Biochemist: The target is [ribosomal protein bS18]-alanine N-acetyltransferase from an Actinomycetes bacterium.

Target sequence: MIRLASAADLATIHGLEQILFPDDAWPLEKIDDDLHSPYARFVVADAEGQVAGYAIAQYLPGNDVADIQNIAVVESHRGRGVGAELLDNLIAWSVDQGASAIMLEVRDDNTVAQSLYASRGFAVIATRAQYYQPAGVDALVMRKEVSA

Starting minibinder: MVRFGIGPRARGRYYIEWRSRRYIRELLREGADLSLEELLERLLEFMERIAEEYEEEHGEVDPLDAERIRRIEKFVRLEKR

Predicted structure:
Amino acid sequence: MIRLASAADLATIHGLEQILFPDDAWPLEKIDDDLHSPYARFVVADAEGQVAGYAIAQYLPGNDVADIQNIAVVESHRGRGVGAELLDNLIAWSVDQGASAIMLEVRDDNTVAQSLYASRGFAVIATRAQYYQPAGVDALVMRKEVSA
Amino acid sequence: MVRFGIGPRARGRYYIEWRSRRYIRELLREGADLSLEELLERLLEFMERIAEEYEEEHGEVDPLDAERIRRIEKFVRLEKR
Repeated sequence: MIRLASAADLATIHGLEQILFPDDAWPLEKIDDDLHSPYARFVVADAEGQVAGYAIAQYLPGNDVADIQNIAVVESHRGRGVGAELLDNLIAWSVDQGASAIMLEVRDDNTVAQSLYASRGFAVIATRAQYYQPAGVDALVMRKEVSA
Repeated sequence: MVRFGIGPRARGRYYIEWRSRRYIRELLREGADLSLEELLERLLEFMERIAEEYEEEHGEVDPLDAERIRRIEKFVRLEKR
């Protein structure tokens, strides 16, 4: 079940950040700011009281583009469509907010995620060389047009 | 090597934007009487400093670009209202 993240999720999400992104975990303060931001959609995939994944998008009113900042699925819950549910929730929210496009940055070597995004109408529009460090992995910049 | 479950991940540009949004909120909370032009000047100076901090910490340059500047300017206008 996809639900809004709340302050009660802060410690759990921060802990997951350390596990999932050990070289690039977001600080506690950023996560807390995002949980309280009127410009963000921060959601959790709840599986029987456990956080199976989390995701966040940002949209500033009057801007044309919403940004998906993160989609993460806990290892034990992978392969069950959780990522797609999180993505679809963020897309629906972005459209509801009035965005005309949605953008994201994804690892070049993550072909499974890229396929999911392509299936939802995202197309690659640019590459950012060695964007993900320290590994030096390129980012693909992907964009989905959404009709108003 | 393909693990469906780690999706898109923003990096340095969102860190710079996040730090910049906090900085502007602090200026406005402290009752600063700065004009929009003065706020944007201070913001650009701040963004250059935190871009340097990011480069030192992560060992790469993620230069400011027009898109990032435009998004932060939009944030300033929304917060100043």

All structures and binding effects here come from prediction rather than measurement.

Step one changes the binder's F4→L and R9→D. F4 rests against target G83, A113 and L116, while R9's contacts include salt bridges to target E17 and D24. Could this cost the binder some predicted grip?

Structural biologist: Yes, the predicted grip loosens greatly, and no reliable pose emerges. Aspartate may be repelled by those acidic residues, but the smaller leucine could share the blame.

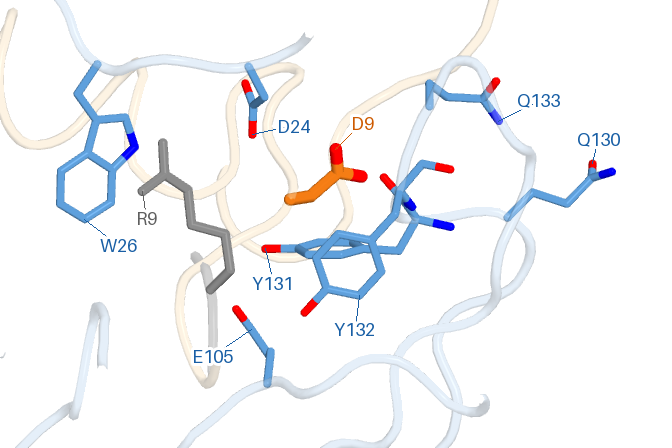
Binder R9→D on the earlier pose near target D24, W26 and E105, with the old side chain gray, the new orange and target residues blue. The close-ups each come from a single predicted structure, whose polar contacts are dashed; the discussion ignores those that don't recur across predictions.

Biochemist: Binder R21 hydrogen-bonds to target Q58. Following R21→Q, how does predicted binding compare with the baseline?

Structural biologist: It is predicted to bind better and becomes the baseline. Q21 only grazes Q58, while binder Y14 gains contact with target W26. The shorter, neutral side chain may let the first helix settle differently.

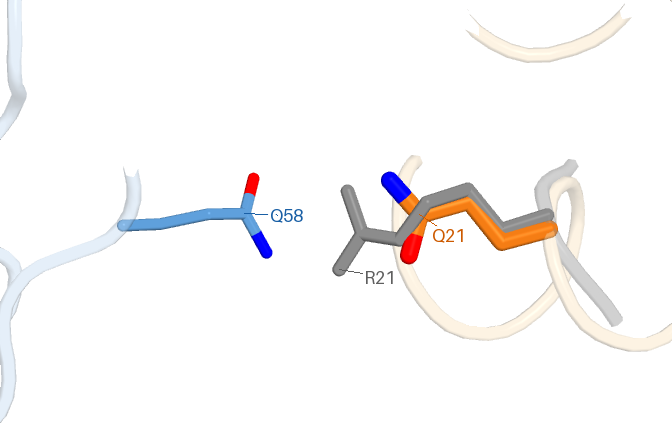
Binder R21→Q beside target Q58.

Biochemist: K74, in the binder's third helix, lies against target L60 and G62. What is the predicted effect of K74→R?

Structural biologist: Negative, so the baseline stays. Arginine keeps G62 and hydrogen-bonds to target N63, but leaves L60. That hydrophobic contact may be worth more than the new bond.

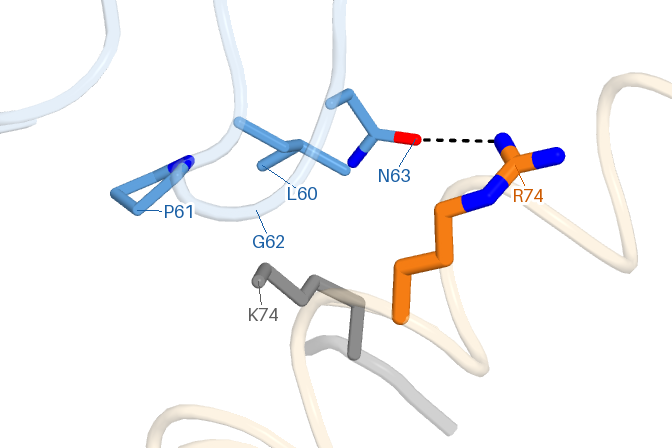
Binder K74→R with target L60, P61, G62 and N63.

Biochemist: Next come F4→L, R9→H, R25→N and K74→E. In the baseline, F4 touches target R78 and V112, R9 skims Q69, E105 and Y131, R25 skims Y39, and K74 meets L60 and G62. Is this variant predicted to hold on as well?

Structural biologist: No, far less well, with no dependable pose predicted. F4→L appears in both large drops, which raises suspicion without isolating it.

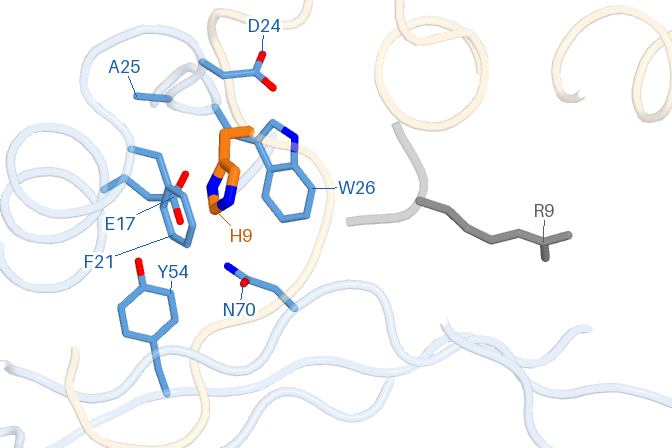
Binder R9→H on the earlier pose near target E17, F21, D24 and W26.

Biochemist: Binder V76, in the third helix, has no steady target contact. Could V76→I weaken the predicted grip?

Structural biologist: No, the predicted grip tightens, and the change is kept. I76 makes no steady contact either, but binder Q21, R25 and F75 gain contacts with target L60, Y39 and P61, respectively, while binder W18 and E79 each lose one. The extra carbon may adjust how the binder's helices pack.

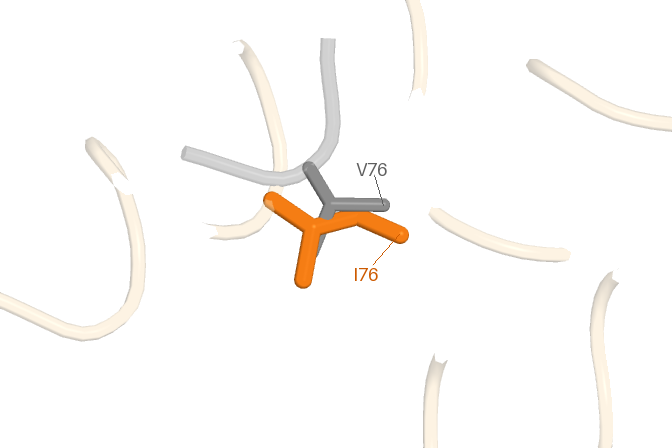
Binder V76→I, with the old binder overlaid on the new pose and no target residue nearby.

Biochemist: Binder Y14 sits against target W26 and Q69. How does Y14→F compare with the baseline?

Structural biologist: Predicted binding is worse, so tyrosine stays. Phenylalanine keeps both contacts and adds target D67, but binder D65 loses its salt bridge to target R128, and Q21 and R25 lose their recent gains. The hydroxyl may suit these partly polar surroundings.

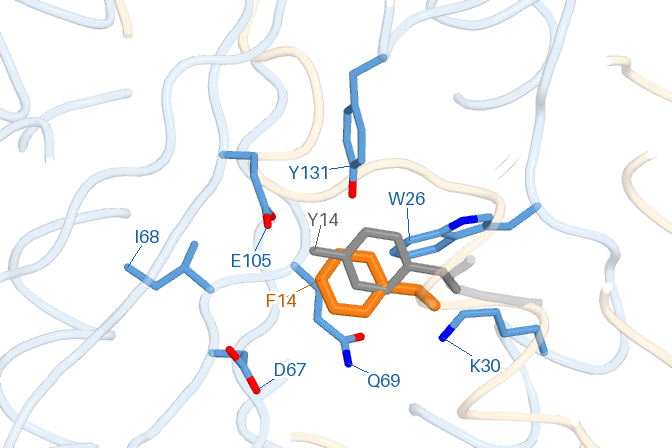
Binder Y14→F among target W26, D67 and Q69.

Biochemist: Now R9→N, L43→A, E60→P and K74→R. R9 touches target Y132, L43 has no steady contact, E60 brushes target Q133, and K74 now meets target N63. What is the predicted effect?

Structural biologist: Positive, and all four enter the baseline. N9 contacts target Y131 and hydrogen-bonds through its backbone to Y132, while R74 spans L60, G62 and N63. A43 and P60 add no direct contact. None can be credited alone, though arginine now reaches the L60 it missed earlier, suggesting that context matters.

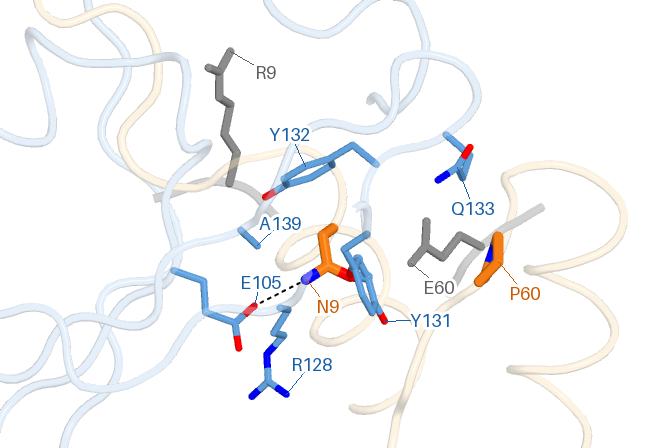
Binder R9→N and E60→P near target Y131, Y132 and Q133, with the old binder overlaid on the new pose.

Biochemist: Y14→E comes with R68→G. Y14 still touches target W26 and Q69, and R68 has no steady partner. Does the binder hold on as well in the prediction?

Structural biologist: No, it is predicted to hold less well, and both are dropped. E14 keeps those neighbors, but binder R71 loses a hydrogen bond to target Q58. Glutamate lacks a ring to set against W26, and glycine may loosen the third helix; either could matter.

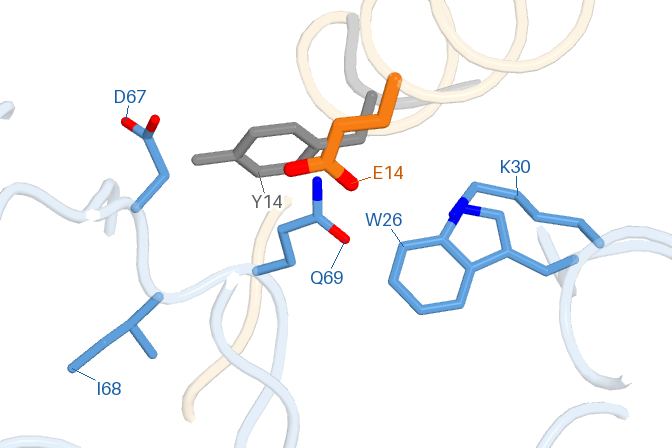
Binder Y14→E near target W26, D67 and Q69.

Biochemist: Binder L78 nestles against target Y39, L60 and P61. Could L78→R cost some predicted grip?

Structural biologist: Yes, a great deal is predicted to go, so leucine stays. Arginine keeps only P61. Binder R74 gains hydrogen bonds but leaves L60, and binder R22 loses its salt bridge to target D33. A charge probably fits poorly on this hydrophobic patch.

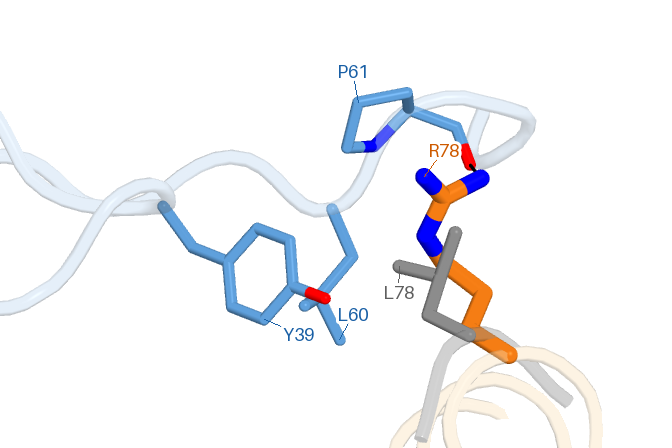
Binder L78→R beside target Y39, L60 and P61.

Biochemist: Then M1→E, W18→K, Q21→S and F75→M. M1 and Q21 touch the target only lightly. W18 lies across target P27, E29, K30 and D33, hydrogen-bonding to D33, and F75 covers Y39 and L60. How does this compare with the baseline?

Structural biologist: Predicted binding is far worse, with no trustworthy pose, and the baseline stands. Removing two well-seated aromatic rings is a plausible cause, although the four changes cannot be separated.

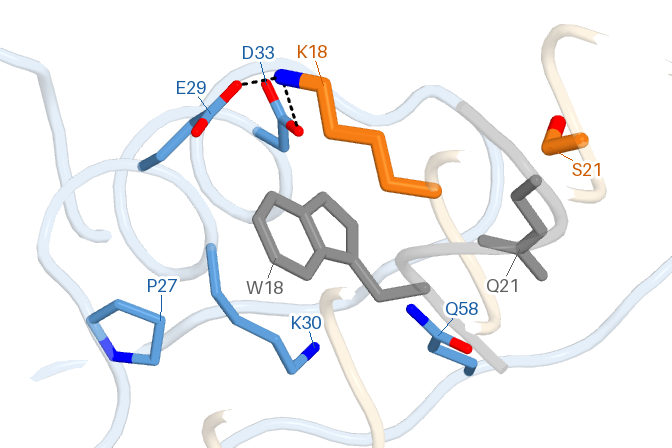
Binder W18→K and Q21→S with target P27, E29, K30, D33 and Q58.

Biochemist: What is the predicted effect of I6→L with S20→A? I6, in the binder's opening loop, touches target Q69 and N70; S20 has no steady contact.

Structural biologist: Positive, and both carry forward. L6 reaches target W26, Q69 and E105, and binder F4 gains target V73. A20 stays off the interface. Leucine's shape may fit better, or alanine may steady the first helix.

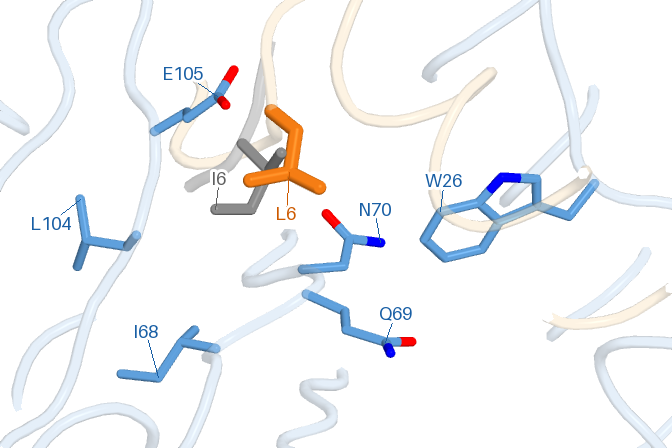
Binder I6→L among target W26, Q69, N70 and E105.

Biochemist: Binder V2 touches target V112 and makes a backbone hydrogen bond to target R78, while binder Y54 grazes target D24. With V2→T and Y54→F, is the predicted hold as good?

Structural biologist: No, the modelled hold weakens, and neither is kept. The pose shifts, T2 hardly reaches R78, F54 has no steady contact, and binder R11 loses target E17 and F21. Polar threonine may suit V112 less well, but either change could be responsible.

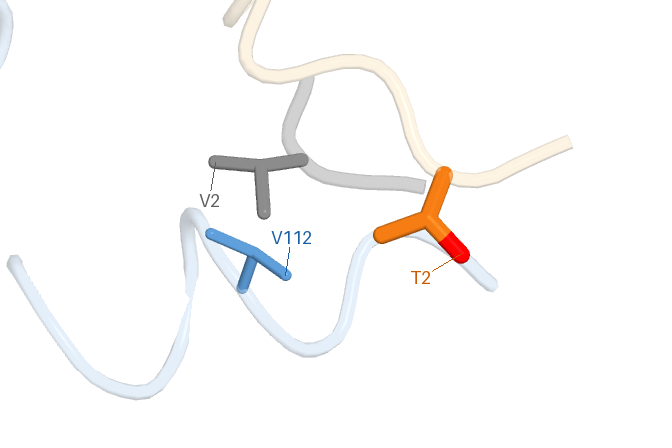
Binder V2→T near target V112, with the old binder overlaid on the new pose.

Biochemist: Binder E30, in the first helix, has no steady target contact. Could E30→Q loosen the predicted grip?

Structural biologist: No, the predicted grip stays about the same, as suits a position where glutamine also finds no partner. The baseline is unchanged.

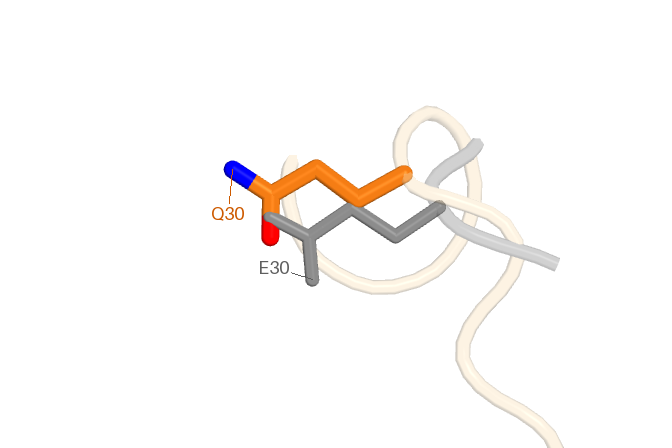
Binder E30→Q, with no target residue nearby.

Biochemist: Binder Y15 leans on target P27. Following Y15→I, how does it compare?

Structural biologist: It is predicted to bind worse, so Y15 remains. Isoleucine touches target W26 and K30 as well as P27, but the pose shifts. Binder R3 loses its backbone bond to target N110, and F4 leaves I71 and V73. The flat ring against proline may help position the whole binder.

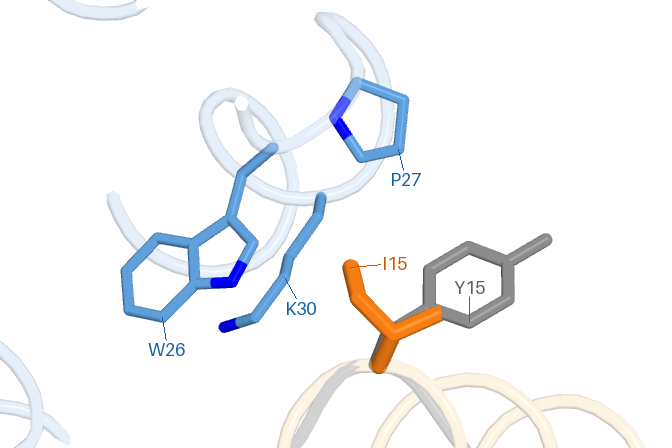
Binder Y15→I with target W26, P27 and K30.

Biochemist: Binder Q21 only brushes target Q58. What is the predicted effect of Q21→F?

Structural biologist: Neutral, and glutamine stays. The ring merely skims target Q58 and L60, probably burying too little surface to matter.

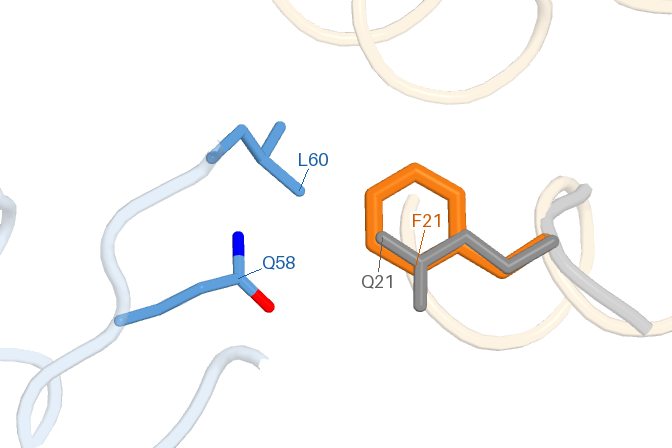
Binder Q21→F near target Q58 and L60.

Biochemist: R29→E and E56→R reverse two binder charges, neither in steady contact with the target. Is the predicted hold as good as before?

Structural biologist: Yes, about as good, and the baseline stands. Neither new residue engages the target, which probably explains the tolerance.

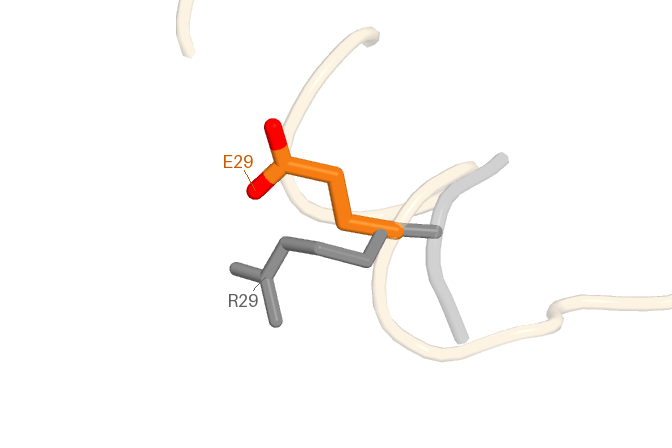
Binder R29→E, with no target residue nearby.

Biochemist: Which design is best overall?

Structural biologist: The one carrying I6→L, R9→N, S20→A, R21→Q, L43→A, E60→P, K74→R and V76→I. It is predicted to bind far better than the start, with a confidently modelled interface.

Final sequence: MVRFGLGPNARGRYYIEWRAQRYIRELLREGADLSLEELLERALEFMERIAEEYEEEHGPVDPLDAERIRRIERFIRLEKR

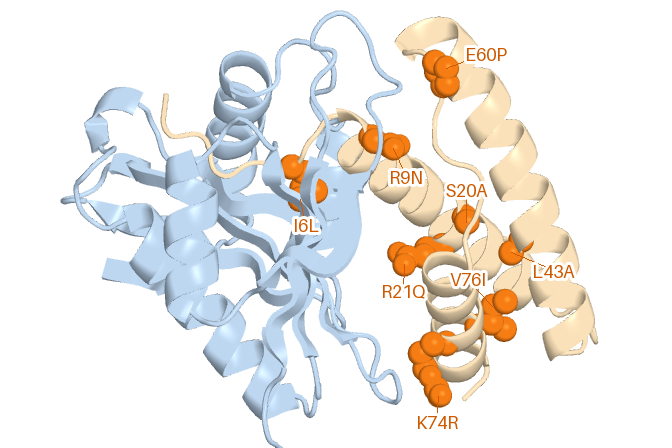
The final complex, with the target pale blue, the binder pale orange and side chains differing from the start as orange spheres.

Biochemist: What does this target want from a binder?

Structural biologist: The predictions favor an opening loop with hydrophobic side chains: V2 against target V112, F4 among I71, V73, A113 and L116, and L6 against W26. In the first helix, they favor aromatic Y14, Y15 and W18 along the target surface from W26 to D33. In the third, they favor nonpolar F75 and L78 on target Y39 and L60.

Complementary charges surround these contacts, though they are not changed individually. Binder R11 pairs with target E17 and D24, R13 with E105, R22 with D33 and R71 with D67, while binder D62 and D65 meet target R128.

The clearest things to avoid are arginine at binder position 78 and replacing the tyrosines at 14 and 15. Changes to F4, W18 and F75 look risky, but occur only in combinations. Position 21 fares better with neutral glutamine or phenylalanine than with arginine, arginine at 74 seems to depend on context, and positions 29, 30 and 56 tolerate altered charge.